The target is a phage head-tail adapter protein.

Target sequence: MDALDVKMLNQTPVDDTSHDDEIDMLIPKYLKLAEEYCNQTFDIKHLPTGVEKFIAECIKYSANGNISSRSMGTVSYTFVTEMPEATYNHLKPFRKLRWSGYHV

Starting nanobody, numbered sequentially along the chain: EVQLVESGGRLVRTGGSLRLSCAASGFTFSDNPMGWFRQAPGKEREVVAAISSRGGYATHASFVKGRFTISRDNAKNTVYLQMNSLKPEDTAVYYCAANLGRRGGGASSWDYWGQGTQVTVSS

Predicted complex (target, then binder):
């Protein structure tokens, strides 16, 4: 998964490469957030579609500024961890229970 | 070696339909996004459509949305472009391209290209 996949999922112009480096830096951070929520690891080369949607939607929320092209606006990306419950709904099928609750 | 071979380009009338195919070899096709680009005479090469490695999501340029559809068959290592309601302004050389890494959608960002197939739409 890379910036091209994120732009396809978020329906932003794929030929706009001006933020690709920022997007690519955020992908592994949001993957780790998904892994912590799901209590499992994922293969970045074979991510479930729900995990890809979660990452792309998180990156959409990390964009500040005027992405809707108010021509004077500047888009920037900041790692943000506060997400709507609806964004986490993409992950619920992949959530594994933590082993806990007995004493060794 | 990586090879991308386009086929299906021909002369069609305005309002006609055409399906382009691109046979791929020499890389793990199912791991990589694919795209269709076009270049009209005197114009820069432009993205027409792109599709994810497993075909779960795709995007189309605003000028072709609703008329063209990208698809792929990973069992046949083939990507397709279904072109409907063709217009004279769709006349161009159409290129298949593979994205093997972090690149975005710009033509200079794609790693491998076919030789192109000519599509000509008459009035």
């Amino acid at each position: 998964m890379d910036a091209l996949d994120v732009k396809m999922l978020n329906q932003t112009p794929v030929d706009d490469t001006s933020h690709d480096d920022e997007i690519d830096m955020l992908i592994p951070k949001y993957l780790k957030l998904a892994e912590e929520y799901c209590n499992q690891t994922f293969d970045i080369k074979h991510l479930p579609t729900g995990v890809e949607k979660f990452i792309a939607e998180c990156i959409k929320y990390s964009a500040n500024g005027n992405i809707s092209s108010r021509s004077m606006g500047t888009v920037s990306y900041t790692f943000v961890t506060e997400m709507p419950e609806a964004t986490y709904n993409h992950l619920k099928p992949f959530r594994k229970l933590r082993w806990s609750g007995y004493h060794v | 070696e990586v090879q991308l071979v386009e086929s299906g380009g021909r002369l069609v009338r305005t309002g006609g339909s055409l399906r382009l195919s691109c046979a791929a070899s020499g890389f793990t096709f199912s791991d990589n996004p694919m795209g269709w680009f076009r270049q009209a005479p005197g114009k820069e090469r432009e993205v027409v459509a792109a599709i994810s490695s497993r075909g779960g999501y795709a995007t189309h340029a605003s000028f072709v949305k609703g008329r063209f559809t990208i698809s792929r068959d990973n069992a046949k290592n083939t990507v397709y472009l279904q072109m409907n309601s063709l217009k004279p302004e769709d006349t161009a050389v159409y290129y298949c391209a593979a994205n093997l890494g972090r690149r975005g959608g710009g033509a200079s960002s794609w790693d491998y290209w076919g030789q192109g197939t000519q599509v000509t739409v008459s009035s």

None of these binders has been made or assayed, so every structure and outcome is a prediction.

## Variant 1: I51L

The CDR2 substitution I51L ranks far worse than the starting design. The binder's Ile51 only grazes target Met8, yet with leucine no reliable binding pose emerges. So faint a contact does not explain the drop; isoleucine may instead support the shape of CDR2. The starting design remains the template.

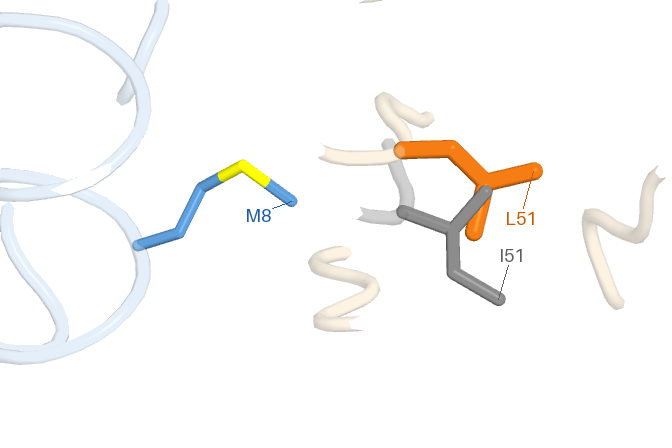
I51L near target Met8, with the old side chain in gray, the new one in orange and the target in blue. Throughout, dashed lines are the polar contacts of just the one model drawn; the text follows the consensus of the predictions, so the two can differ.

## Variant 2: G101Y+G105S

G101Y+G105S, in CDR3, comes out ahead in the prediction. Gly101 brushes target Asp2 and Gly105 brushes target Leu4, while neither replacement makes a lasting contact. Replacing flexible glycines may steady the loop, but the contacts leave the gain unexplained. Both substitutions enter the template.

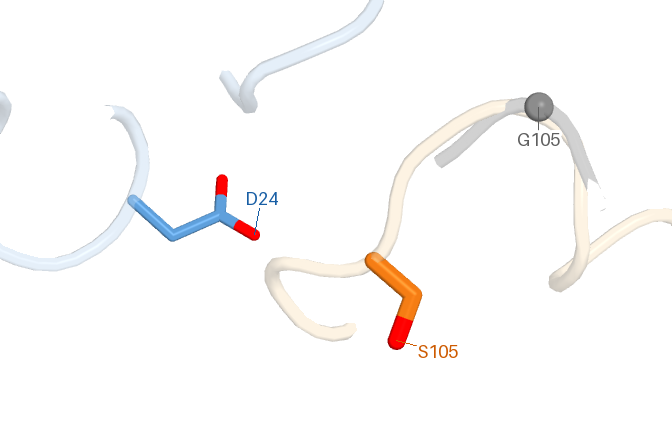
G105S near target Asp24, with the old binder overlaid on the new pose.

## Variant 3: A58P+A107V

A58P+A107V underperforms the template in silico. In CDR2, the backbone of Ala58 hydrogen-bonds to target Gln11; proline loses that bond and merely skims target Met8. CDR3 position 107 has no stable contact with either side chain. Gains elsewhere, including a salt bridge from binder Arg54 to target Glu52, do not appear to compensate.

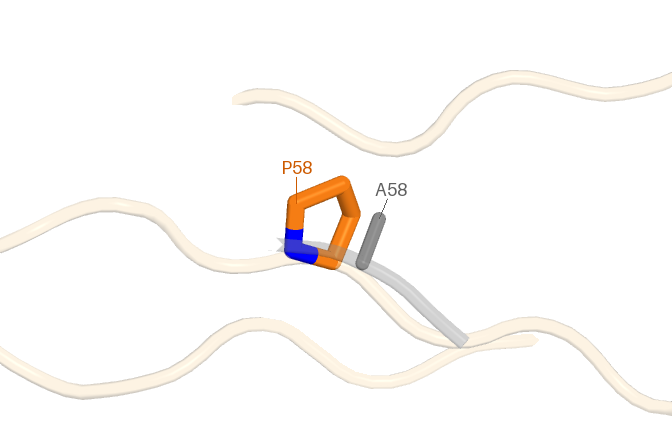
A58P, with no target residue near enough to be drawn.

## Variant 4: G104H+A107Y

The CDR3 pair G104H+A107Y ranks worse. His104 loses glycine's faint contact with target Asp2, while the previously unengaged position 107 now reaches target Asp2 and Asp24. The pose shifts, and binder Tyr57 gains hydrogen bonds to target Asp5 and Glu52. However, binder Ser52, Ala58 and Thr59 lose interactions with target Met8, Gln11 and Thr12, respectively, which may outweigh the gains.

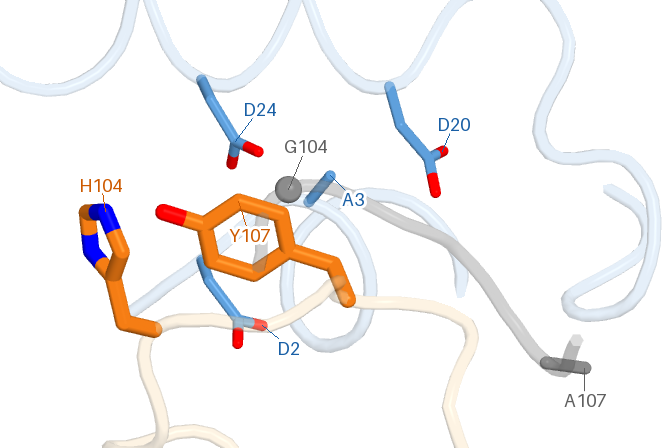
G104H+A107Y with target Asp2, Ala3, Asp20 and Asp24, the old binder overlaid on the new pose.

## Variant 5: R102K+G106P

With R102K+G106P in CDR3, the design comes out far behind in the prediction. In the template, Arg102 forms a salt bridge with target Asp5, and Gly106 lightly touches target Asp20. The variant cannot be placed reliably on the target. Lysine keeps the charge, so the cause could be the loss of arginine's broader hydrogen-bonding group, proline's constraint on the loop, or both.

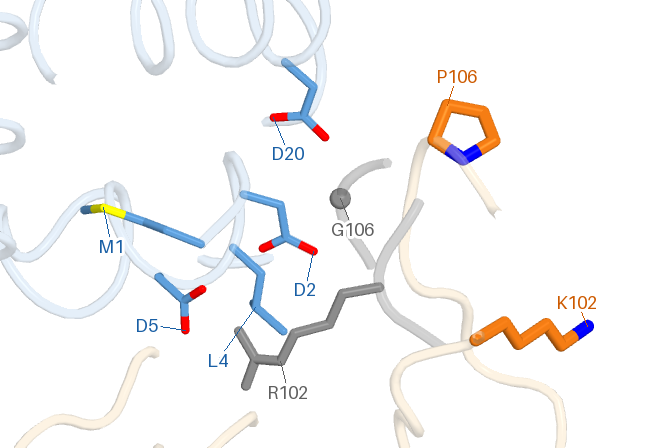
R102K+G106P overlaid on the template's pose, with target Met1, Asp2, Leu4, Asp5 and Asp20.

## Variant 6: N99Y

N99Y, in CDR3, ranks worse than the template. Asn99 just reaches target Leu4. Tyrosine rests against target Asp2 and Leu4 and hydrogen-bonds to the Leu4 backbone and to target Asp20. These contacts belong to a different pose, however, so they cannot be read as additions to the existing interface.

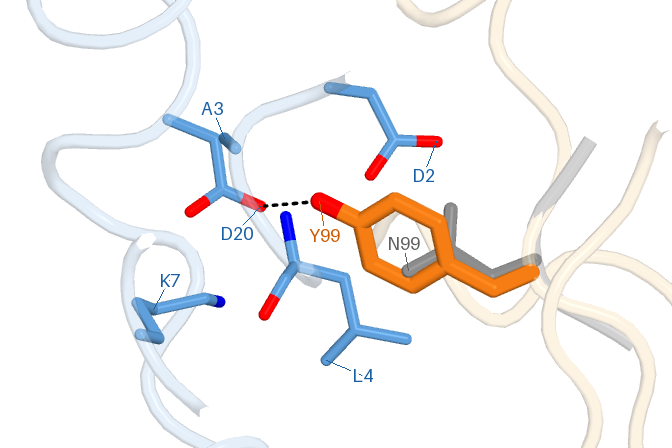
N99Y with target Asp2, Ala3, Leu4, Lys7 and Asp20, the old binder overlaid on the new pose.

## Variant 7: R54K+T59E

The CDR2 pair R54K+T59E underperforms by a wide margin in silico. Arg54 has no persistent contact in this template, but Thr59 lies against target Met8 and Val14 and hydrogen-bonds to the target backbone at Thr12 and Val14. The variant has no dependable pose. A negative charge beside those nonpolar side chains is a plausible cause, though the lysine may contribute.

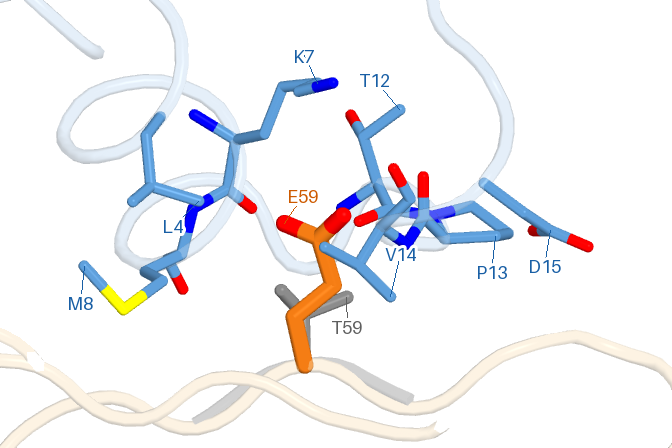
T59E overlaid on the template's pose, with target residues including Met8, Thr12, Val14 and Asp15.

## Variant 8: S52F+A58Q

S52F+A58Q, also in CDR2, ranks about level with the template. Ser52 contacts target Met8, whereas the larger phenylalanine spans target Asp5, Met8 and Leu9. Gln58 gives up the backbone hydrogen bond to target Gln11. Met8 also gains binder Pro33 and Ala50 as neighbors but loses Tyr57. Gains and losses seem to cancel, and the template is unchanged.

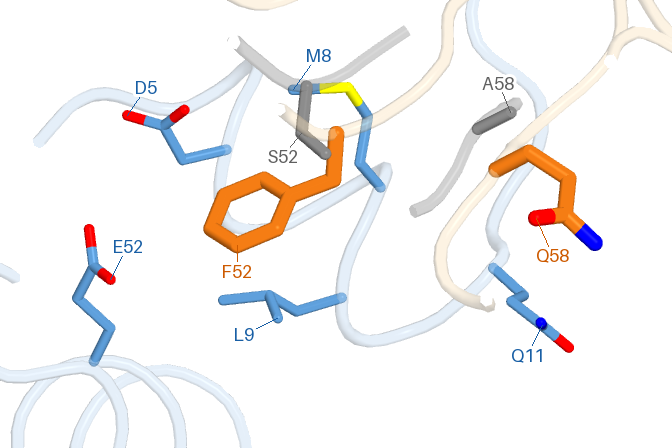
S52F+A58Q with target Asp5, Met8, Leu9, Gln11 and Glu52.

## Variant 9: T59Y+R103N

T59Y+R103N is predicted to strengthen binding. Tyr59 trades threonine's hydrogen bonds for broader coverage of target Met8, Thr12, Pro13 and Val14, a largely nonpolar patch suited to an aromatic ring. CDR3 position 103 has no stable contact before or after.

The pose shifts: binder His60 and Ala61 lose contacts with target Val14 and Asp15, while binder Arg54 gains a salt bridge to target Glu52 and a hydrogen bond to the target's Leu47 backbone. The effects of the two substitutions cannot be separated, and both join the template.

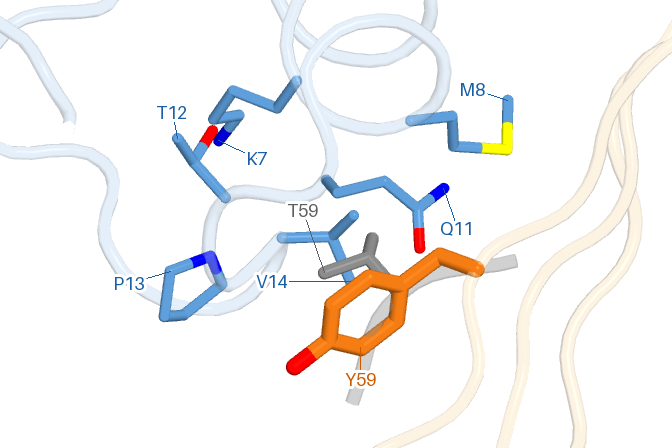
T59Y with target Lys7, Met8, Gln11, Thr12, Pro13 and Val14.

## Variant 10: Y59G+N99V

Against the new template, Y59G+N99V comes out behind in the prediction. Without the ring, position 59 keeps only a trace of contact with target Met8 and Val14. Val99 loses the contact that Asn99 now makes with target Leu4. Binder residues 60 to 62 settle against target Pro13 to Asp15, apparently too little to replace the lost packing.

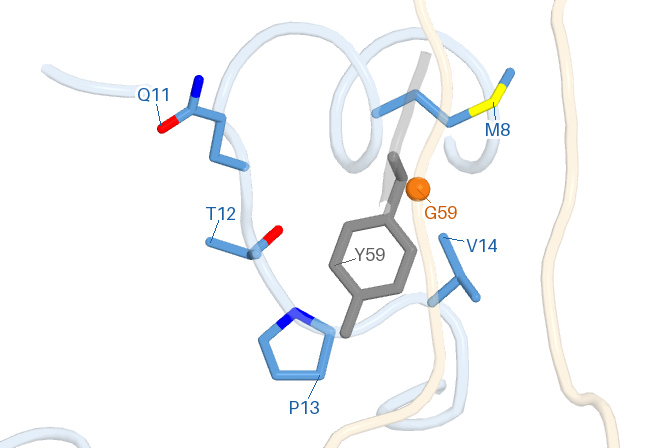
Y59G with target Met8, Gln11, Thr12, Pro13 and Val14.

## Variant 11: A58P

On its own, A58P ranks far worse. The backbone hydrogen bond to target Gln11 disappears again, and the pose shifts. Binder Arg54 loses its bond to target Leu47, and binder Tyr57 parts from target Asp5. Variant 8 also loses the Gln11 bond, at no net cost, so proline's rigid backbone may do additional harm by distorting CDR2.

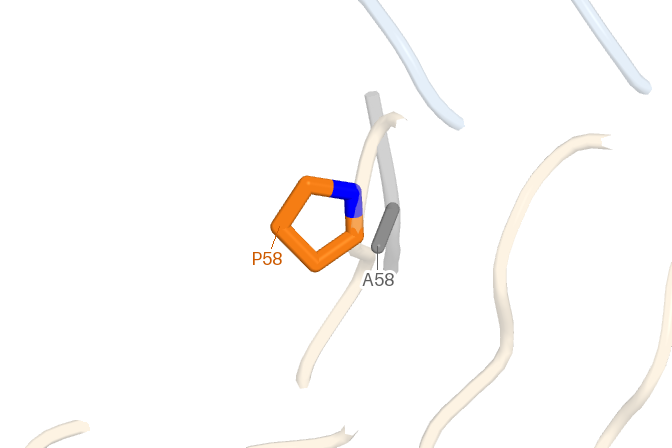
A58P, with no target residue within drawing range.

## Variant 12: N99W

N99W outperforms the template in silico and is carried forward. Tryptophan keeps asparagine's contact with target Leu4 and adds both packing and a hydrogen bond with target Asp2. Binder Ser108 also gains a hydrogen bond to Asp2. The indole plausibly suits this spot by combining a nonpolar face with an NH donor. Aromatic bulk alone may not suffice, given N99Y, although that variant has an earlier template.

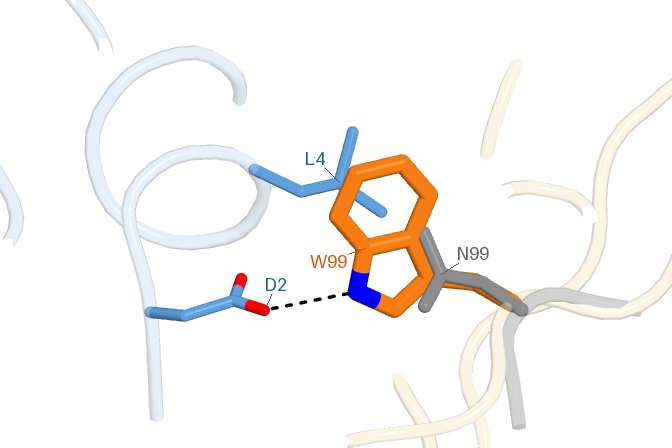
N99W with target Asp2 and Leu4.

## Variant 13: Y57M+S108G

Y57M+S108G is predicted to weaken binding greatly. In CDR2, Tyr57 nestles among target Asp5, Met8, Leu9 and Glu52 and hydrogen-bonds to the acidic residues. Methionine retains only the nonpolar contacts with Met8 and Leu9. In CDR3, Gly108 still bonds to target Asp2, through its backbone. Lost polar contacts at 57 and a looser CDR3 could both contribute.

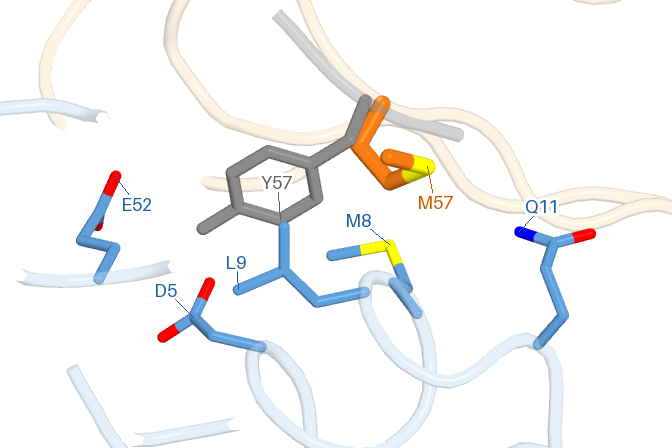
Y57M with target Asp5, Met8, Leu9, Gln11 and Glu52.

## Variant 14: Y57R

Y57R comes out far behind in the prediction. Tyrosine's contacts give way to a complex with no trustworthy pose. A positive charge might seem a good match for target Asp5 and Glu52, but arginine probably cannot reproduce the ring's fit against target Met8 and Leu9.

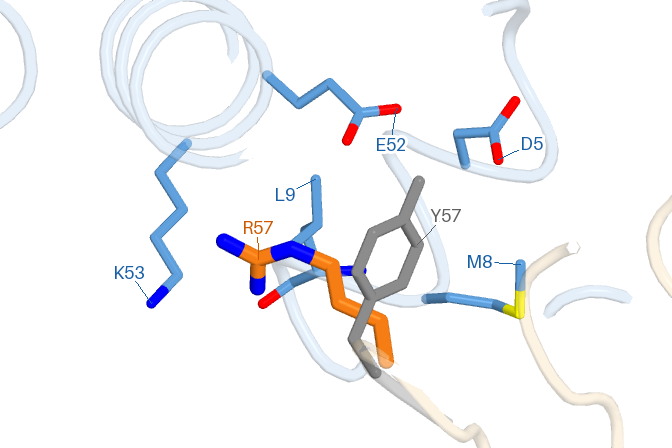
Y57R overlaid on the template's pose, with target Asp5, Met8, Leu9, Glu52 and Lys53.

## Variant 15: Y57V

With Y57V, the design ranks worse. Valine still meets target Met8 and Leu9 but loses target Asp5 and Glu52, and binder Arg54 drops its bond to the target's Leu47 backbone. A small hydrophobic side chain appears to satisfy only the nonpolar part of this site.

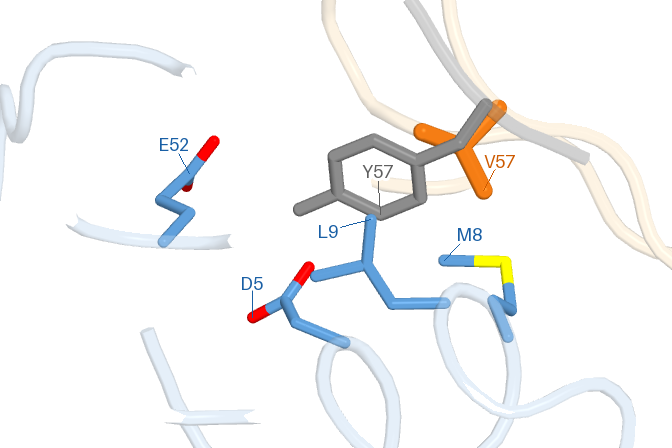
Y57V with target Asp5, Met8, Leu9 and Glu52.

## Variant 16: Y57F+Y59T

Y57F+Y59T underperforms heavily in silico. Phe57 touches the same target residues as tyrosine but, lacking the hydroxyl, forms no hydrogen bonds to Asp5 or Glu52. Thr59 keeps target Met8 and loses Thr12, Pro13 and Val14. Either loss could matter, and this pairing does not distinguish them.

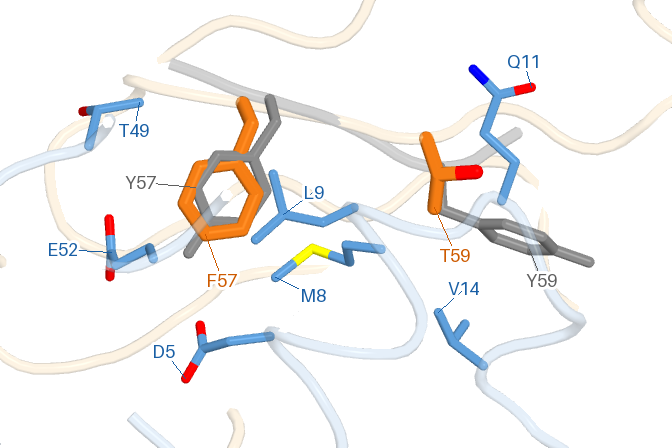
Y57F+Y59T with target residues including Asp5, Met8, Leu9, Val14 and Glu52.

## The resulting design

The best design is variant 12, which carries T59Y+N99W+G101Y+R103N+G105S. It ranks far better than the starting nanobody, and its interface is predicted with confidence.

Final sequence: EVQLVESGGRLVRTGGSLRLSCAASGFTFSDNPMGWFRQAPGKEREVVAAISSRGGYAYHASFVKGRFTISRDNAKNTVYLQMNSLKPEDTAVYYCAAWLYRNGSGASSWDYWGQGTQVTVSS

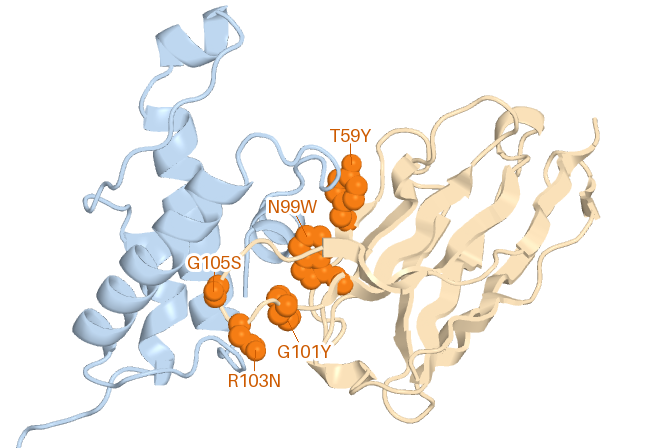
The final complex, with the target in pale blue, the binder in pale orange and the substituted side chains as orange spheres.

Against this target, the predictions favor aromatic side chains that cover nonpolar patches, with hydrogen-bond donors where acidic residues border them. Binder Tyr57 is the clearest case: it covers target Met8 and Leu9 while bonding to Asp5 and Glu52, and every variant that replaces it falls behind. Tryptophan at 99 plays a similar role at target Leu4 and Asp2, and tyrosine at 59 covers target Met8 and Thr12 to Val14.

Around this core, binder Arg54 pairs with target Glu52, binder Pro33 and Trp110 meet target Leu4, and framework Val47 meets target Val14 and Asp15. In the final model, binder Tyr101 also lies along target Met1, Asp2 and Asp5, bonding to Asp5, and binder Asn103 touches target Lys45, though neither substitution is assessed alone.

The predictions disfavor leucine at 51, proline at 58 and, on an earlier template, tyrosine at 99. They also strongly disfavor the pairs R54K+T59E and R102K+G106P. Overall, they favor new contacts that leave CDR2 well seated on the target.